# Nanobody mutations against sulfur reduction protein DsrE

The target is the sulfur reduction protein DsrE. The nanobody's site on it is mostly helical, with adjoining loops and part of a strand.

Target sequence: MQTVDFVATLFDGTSNPNKITVAFTMALNALKKGHSAMVLLMVEAVELGKPAMLDPIDIGKPFSPAAELLEQFLAAGGRIGICGSCMIHNGFTAEEMVPGYEIITAPDVIDLLMAAKGSLQIT

Starting nanobody: EVQLVESGGGLVQPGRSLTLSCAASGFDFKDASMGWYRQAPGKQRELVAAISSRATVYADSVKGRFTISRDNAKNSIYLQMNSLRPEDTALYYCAAALYYSQDFEYWGQGTQVTVSS

Here is the predicted structure of the unmutated complex.
Amino acid sequence: MQTVDFVATLFDGTSNPNKITVAFTMALNALKKGHSAMVLLMVEAVELGKPAMLDPIDIGKPFSPAAELLEQFLAAGGRIGICGSCMIHNGFTAEEMVPGYEIITAPDVIDLLMAAKGSLQIT
Amino acid sequence: EVQLVESGGGLVQPGRSLTLSCAASGFDFKDASMGWYRQAPGKQRELVAAISSRATVYADSVKGRFTISRDNAKNSIYLQMNSLRPEDTALYYCAAALYYSQDFEYWGQGTQVTVSS
Repeated sequence: MQTVDFVATLFDGTSNPNKITVAFTMALNALKKGHSAMVLLMVEAVELGKPAMLDPIDIGKPFSPAAELLEQFLAAGGRIGICGSCMIHNGFTAEEMVPGYEIITAPDVIDLLMAAKGSLQIT
Repeated sequence: EVQLVESGGGLVQPGRSLTLSCAASGFDFKDASMGWYRQAPGKQRELVAAISSRATVYADSVKGRFTISRDNAKNSIYLQMNSLRPEDTALYYCAAALYYSQDFEYWGQGTQVTVSS
């Protein structure tokens, strides 16, 4: 599993647009500072691995719309990981997820967090 | 074989402009994310700007002064650097993340930009 400098974990799905927005704001800022970064989608947040899920999310100033943050994050080499067990438990399949998002295991999550220089757990 | 070749670096006075170019080959350019990174001596390499088919992003320190652009017909990206400052002095690298890769895997050799009186 290739590791990163910064990991943000996200647990809530679209029911909490503030948490989604903050997670991607911080992860994008890590990339801007020259750190590698990954956002891990866990629990209900695994639904965000499906296409276009962030499109309706805009919590307002001073934050950017979540879809804009996501596209900038990806453009700058950001990585998205999806907890595979959480995905299956929520009734989703890997085929439903955006191509290129990484389906990860519990050991992978531990390796990522233990190797990171910093992390933010957005529960 | 992926190749990224930077050009356009040099010595310039503060306040002046410079344009960097990066010619890419060996992959499907229009689907890749491309970026400019820089590294000053003794400092960590940092993102300057990145561009994909869907978005652009800039480091806060260069926003409003630098512009990244891409020309799919020439398989090239450019960095227009205006209002250059001494702190912009660094080795500038072109980088590519291929479709579905999510990471910048391919790097050029770099072109030096030096901003001083």

Numbering runs sequentially along each chain, without an antibody scheme. All structures and binding outcomes here are computed predictions, not measurements. Each candidate mutates the parent, meaning the best nanobody so far.

## S33T

Q: In CDR1, S33 rests against target A75. Does S33T leave the target bound more firmly than the parent does?

A: No, far less firmly in the prediction, and no reliable pose emerges. Threonine's extra methyl may not fit so close to the helix.

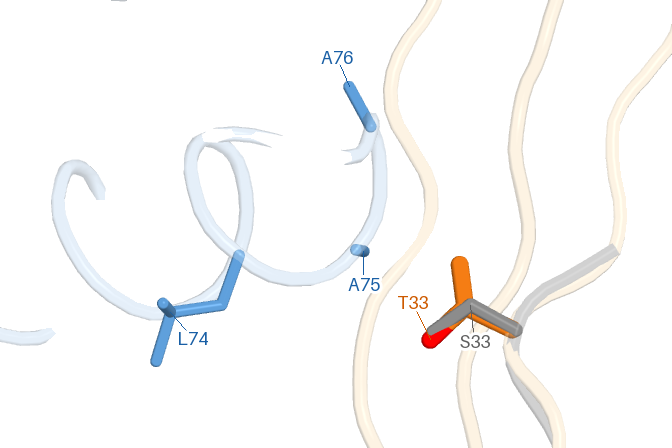
S33T is overlaid on the parent's pose near target L74, A75 and A76, with the old side chain gray, the new one orange and target residues blue. These views use one predicted model apiece and draw its polar contacts as dashes; the text counts only contacts that most of the models share.

## V57I and Y58R

Q: In CDR2, V57 contacts target K32, Q72 and A76, while Y58 grazes K32. If only improved binders merit the budget, does V57I with Y58R qualify?

A: It doesn't; predicted binding drops sharply. The nanobody's placement becomes uncertain. Added bulk or a positive charge near target K32 could be responsible, but the two effects cannot be separated.

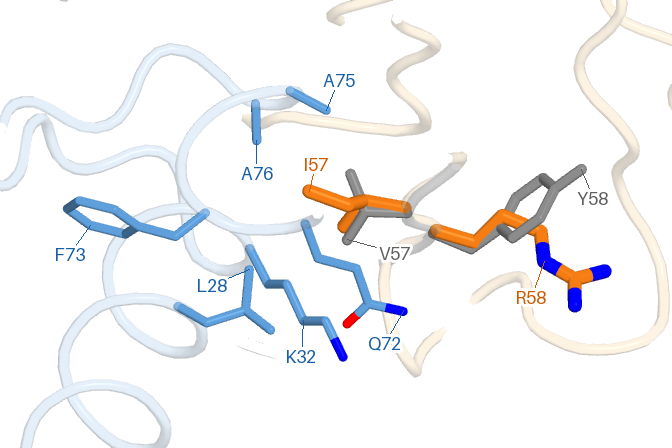
V57I and Y58R are overlaid on the parent's pose near target K32, Q72 and A76.

## R54I

Q: In CDR2, R54 lies against target E71 and forms a salt bridge with it. Does R54I retain, exceed or fall short of the parent's binding?

A: It is predicted to fall far short, with no dependable pose. Isoleucine cannot pair with a carboxylate, so losing the salt bridge is the likely cause.

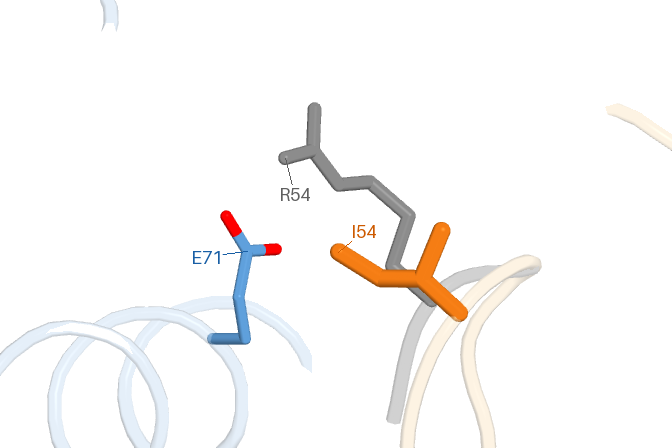
R54I is overlaid on the parent's pose beside target E71.

## V57E and Y100L

Q: Binder V57 meets target K32, Q72 and A76, and Y100 in CDR3 leans on target P99. Does V57E with Y100L hold the target more firmly?

A: No, the modelled hold is much weaker, and the new contacts are uncertain. Partly burying a charge at position 57 may be costly, though Y100L could also contribute.

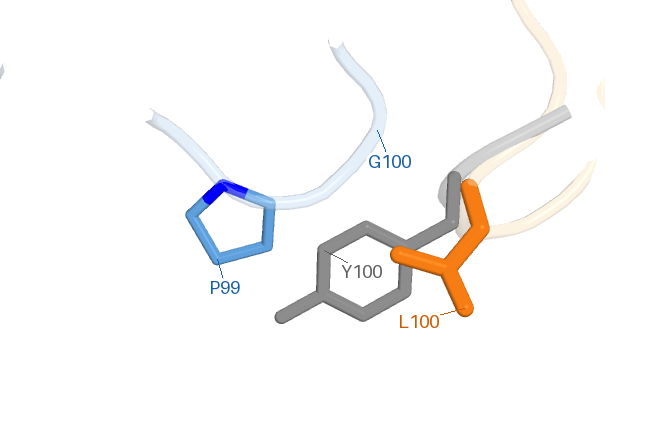
Y100L is overlaid on the parent's pose near target P99 and G100.

## Y58T

Q: Binder Y58 only brushes target K32. Does Y58T qualify as an improvement?

A: It doesn't; computed binding falls steeply, leaving no trustworthy pose. Tyrosine's faint contact does not explain so large a loss.

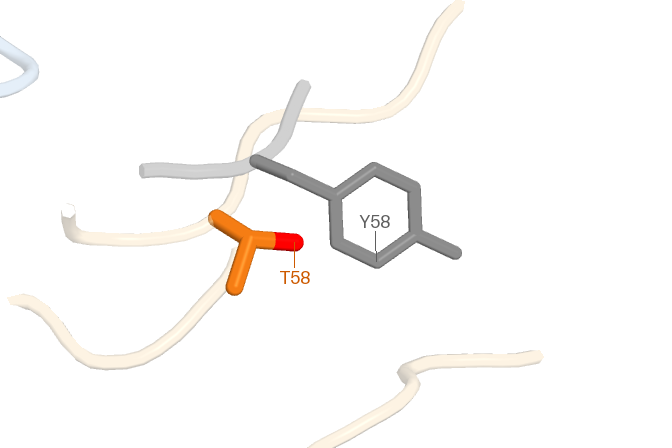
Y58T is shown with no target residue close enough to draw.

## S33V

Q: Binder S33 sits against target A75. Does S33V match, exceed or fall short of the parent's binding?

A: It falls far short in the prediction, and no clear binding arrangement appears. Valine and threonine both branch at the beta carbon, which suggests crowding, especially since keeping a hydroxyl does not save threonine.

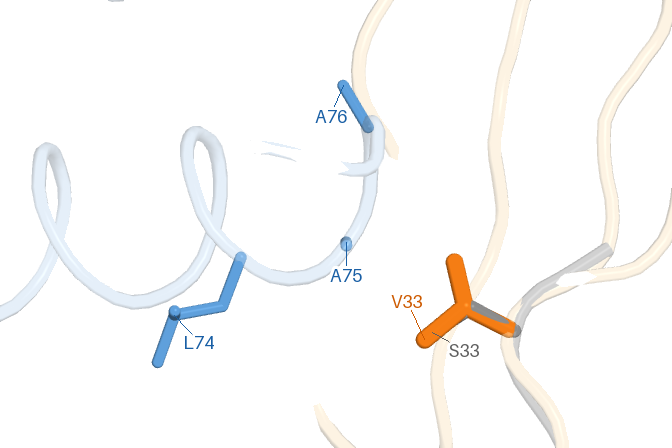
S33V is overlaid on the parent's pose near target L74, A75 and A76.

## S52I

Q: In CDR2, S52 also touches target A75. Is the target bound more firmly with S52I?

A: No, it is expected to be bound far less firmly. The complex cannot be modelled with confidence. Isoleucine probably needs more room than the helix surface leaves.

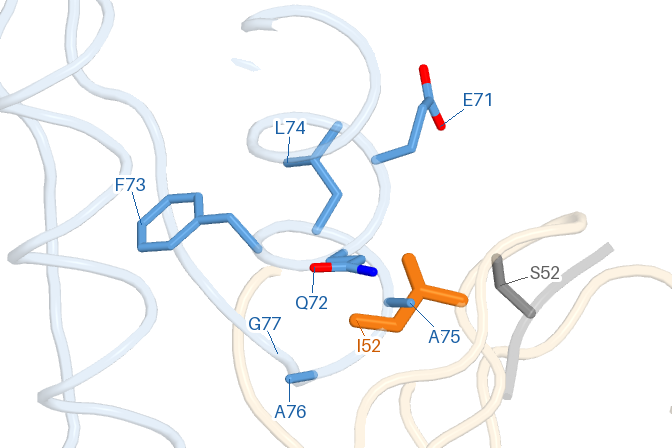
S52I is overlaid on the parent's pose along target E71 through G77.

## R54Y

Q: Binder R54 contacts target E71 and pairs with its charge. Does R54Y earn a place on a budget reserved for better binders?

A: It doesn't; predicted binding goes far down, without a reliable pose. With both isoleucine and tyrosine faring poorly, positive charge seems to matter more here than bulk.

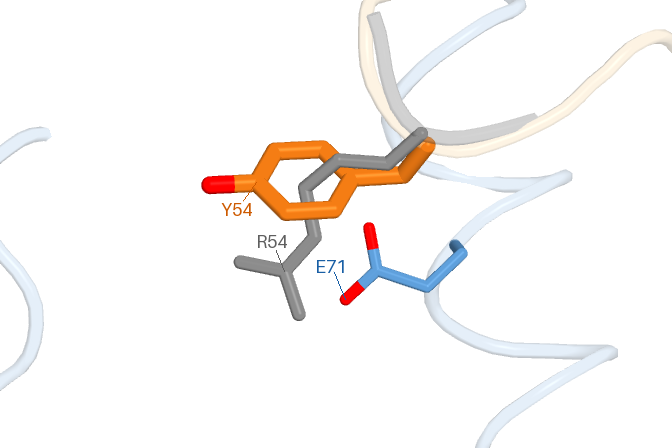
R54Y is overlaid on the parent's pose beside target E71.

## V57A

Q: Binder V57 nestles among target K32, Q72 and A76. Does V57A retain, surpass or trail the parent's binding?

A: It trails by a wide predicted margin, and its placement is uncertain. Trimming valine's methyl groups plausibly removes useful nonpolar packing. The starting nanobody remains the parent.

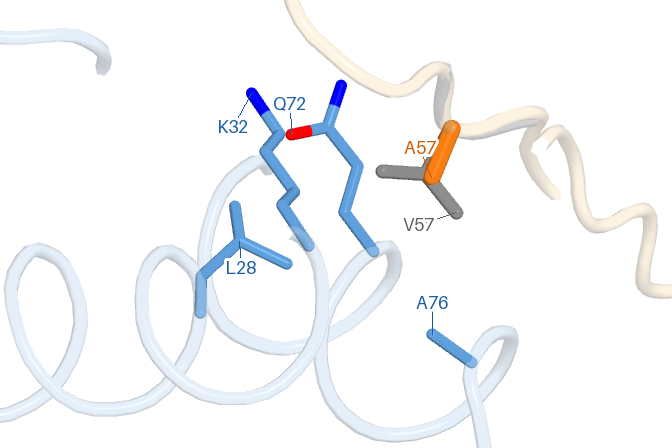
V57A is overlaid on the parent's pose near target L28, K32, Q72 and A76.

## Y99R

Q: In CDR3, Y99 makes no consistent contact with the target. Does Y99R give a firmer hold than the parent?

A: Yes, the predicted hold is firmer, and Y99R is carried forward. R99 has no consistent target contact either, and binder D103 loses its salt bridge to target R79. The contacts do not explain the gain; an indirect effect on the loop's shape is possible.

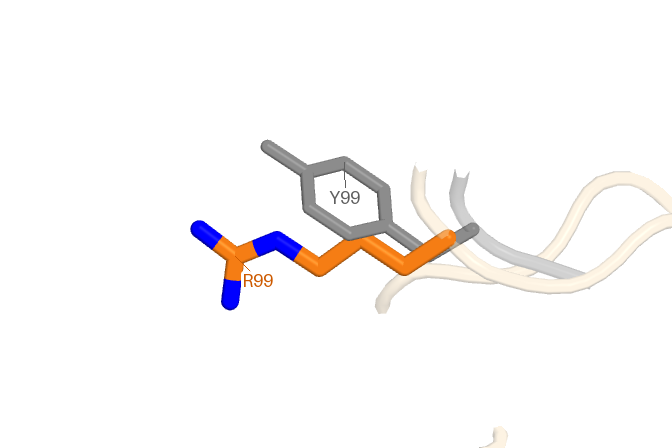
Y99R is shown with no target residue close enough to draw.

## S101G and D103S

Q: In the parent's CDR3, S101 has no lasting target contact, and D103 hydrogen-bonds to target Q2. Does S101G with D103S qualify as an improvement?

A: It qualifies; computed binding rises greatly, and both mutations join the parent. G101 skims target L74, G78 and R79, while S103 skims Q2, G77 and R79.

The larger changes occur elsewhere. Binder S33 and Y100 gain hydrogen bonds to the backbone of target A75 and E71, respectively, and binder D60 regains the starting nanobody's salt bridge to target K32. Binder Y100 leaves target P99, and binder Q102 loses its packing against target R79 and its hydrogen bond to the backbone of target I80. Smaller side chains and glycine's flexibility may let CDR3 settle toward the helix, but neither mutation can be credited alone.

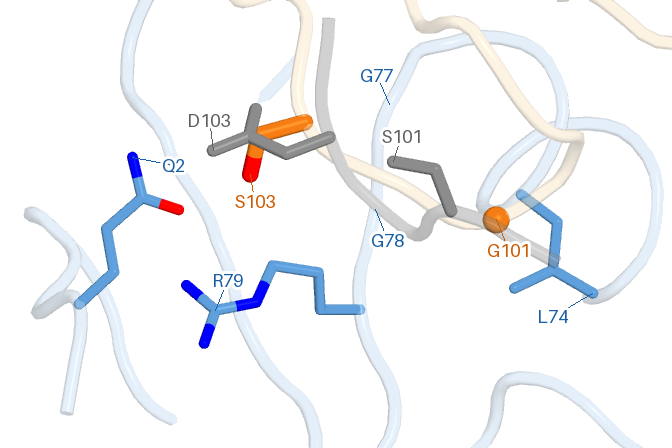
S101G and D103S are shown with target Q2, L74, G77, G78 and R79.

## Y100I

Q: Binder Y100 now hydrogen-bonds to the backbone and side chain of target E71 and rests on L74 and A75. Does Y100I retain, exceed or fall short of the parent's binding?

A: It exceeds it in the prediction, and Y100I is kept. I100 lies against target L74, and the backbone of binder T56 gains a hydrogen bond to target Q72. A compact nonpolar side chain may suit the leucine well enough to outweigh tyrosine's lost hydrogen bonds.

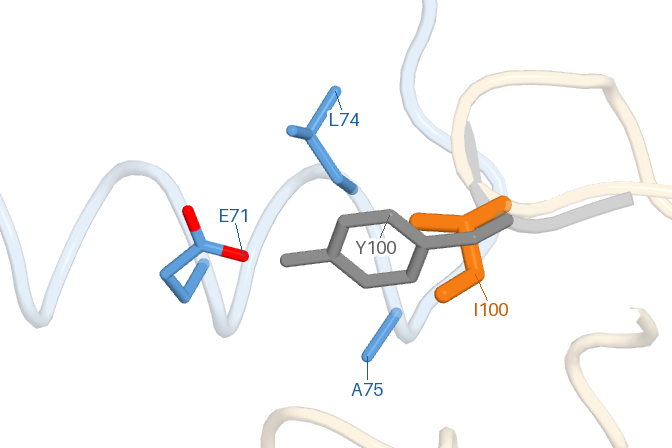
Y100I is shown with target E71, L74 and A75.

## Y58S

Q: Binder Y58 still grazes target K32. Does Y58S leave the target bound more firmly?

A: No, about as firmly in the prediction, so the parent stays. S58 keeps the faint contact, while binder Q44 loses its hydrogen bond to target H35. The aromatic ring appears dispensable in this parent.

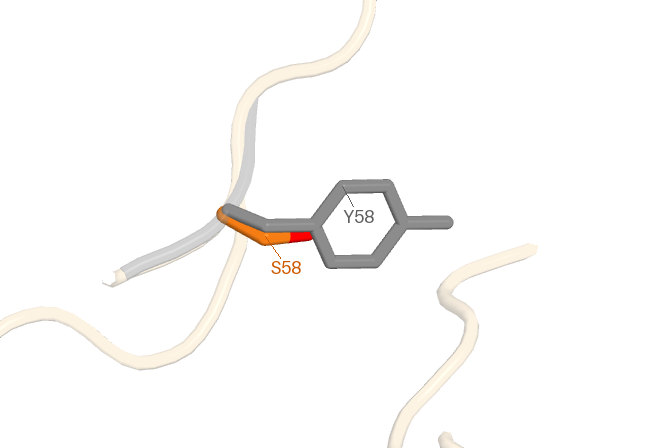
Y58S is shown with no target residue close enough to draw.

## R54E and V57Y

Q: Binder R54 packs against target E71 in a salt bridge, and binder V57 now rests on target Q72. Does R54E with V57Y make the cut for improved binding?

A: It doesn't; modelled binding drops heavily. E54 scarcely reaches target E71, while Y57 spreads over target L28, K32 and Q72. The hydrogen bonds from binder Q44 to target H35 and from binder T56 to target Q72 disappear. Repulsion between the glutamates would fit the other results at position 54, although tyrosine's bulk may share the blame.

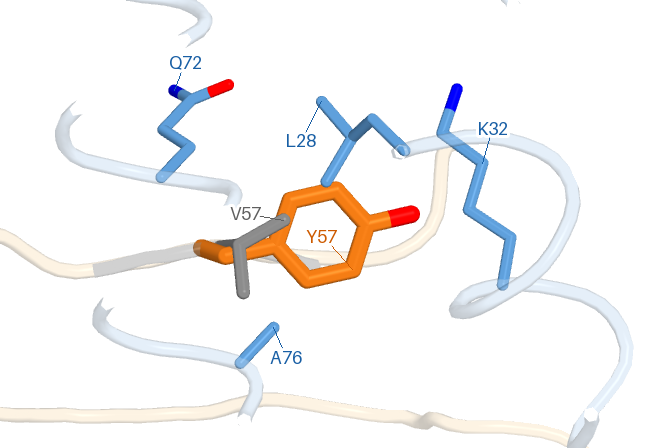
V57Y is shown with target L28, K32, Q72 and A76.

## Y58H

Q: Binder Y58 makes only glancing contact with target K32. Does Y58H retain, beat or trail the parent's binding?

A: It roughly retains the predicted binding and is not adopted. H58 touches target K32 just as lightly, so exchanging rings probably changes little at the interface.

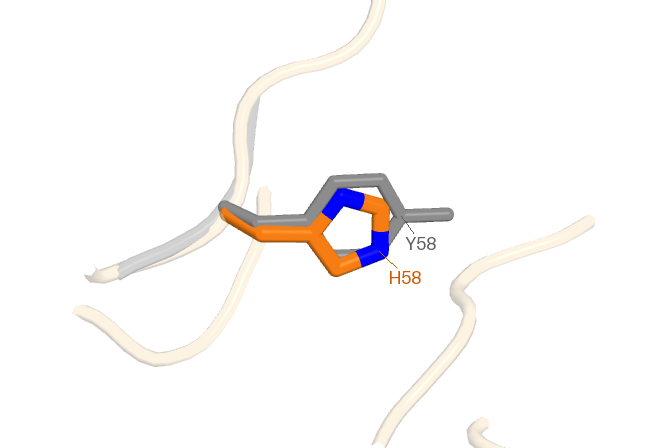
Y58H is shown with no target residue close enough to draw.

## Y58A

Q: Binder Y58 lightly touches target K32. Does Y58A tighten the hold on the target?

A: No, the computed hold is about the same, and the parent stands. A58 still brushes target K32. Serine, histidine and alanine are all tolerated in this parent, unlike threonine in the starting nanobody. The earlier interface may be more fragile, or threonine's branching may be unsuitable.

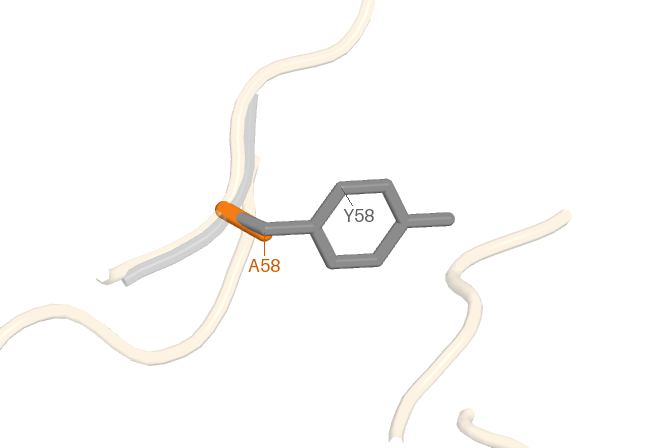
Y58A is shown with no target residue close enough to draw.

## Y99R, S101G, D103S and Y100I together

The best design overall carries these CDR3 mutations. It has a confidently modelled interface and is predicted to bind far better than the starting nanobody.

Final nanobody: EVQLVESGGGLVQPGRSLTLSCAASGFDFKDASMGWYRQAPGKQRELVAAISSRATVYADSVKGRFTISRDNAKNSIYLQMNSLRPEDTALYYCAAALRIGQSFEYWGQGTQVTVSS

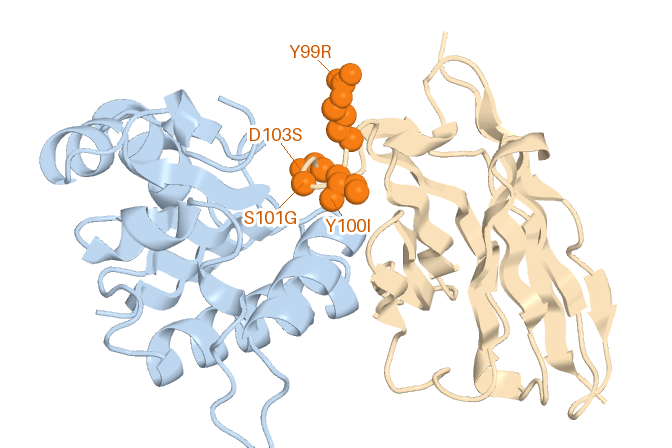
The whole final complex is shown with the target pale blue, the binder pale orange and the side chains that differ from the start as orange spheres.

## What DsrE wants from a binder

The predictions favor a close fit along the target helix from E71 to A76. Small binder residues S33 and S52 meet target A75, and binder A50 meets target A76. Positively charged R54 pairs with target E71, while binder A55, V57 and the T56 backbone engage target Q72. In the framework, where no mutations are tested, L47 and D60 contact target K32, and Q44 reaches target H35.

In CDR3, the predictions favor nonpolar I100 against target L74, the small pair G101 and S103, and R99, whose benefit is unexplained. Binder F104 covers target A76 and G77, and binder E105 hydrogen-bonds to target Q2.

They argue against larger, branched side chains at binder positions 33 and 52, removing the positive charge at 54, and shrinking V57. Other replacements at 57 fare poorly too, though each comes with a second mutation. Position 58 tolerates several side chains in the final design, but none of those tried improves predicted binding.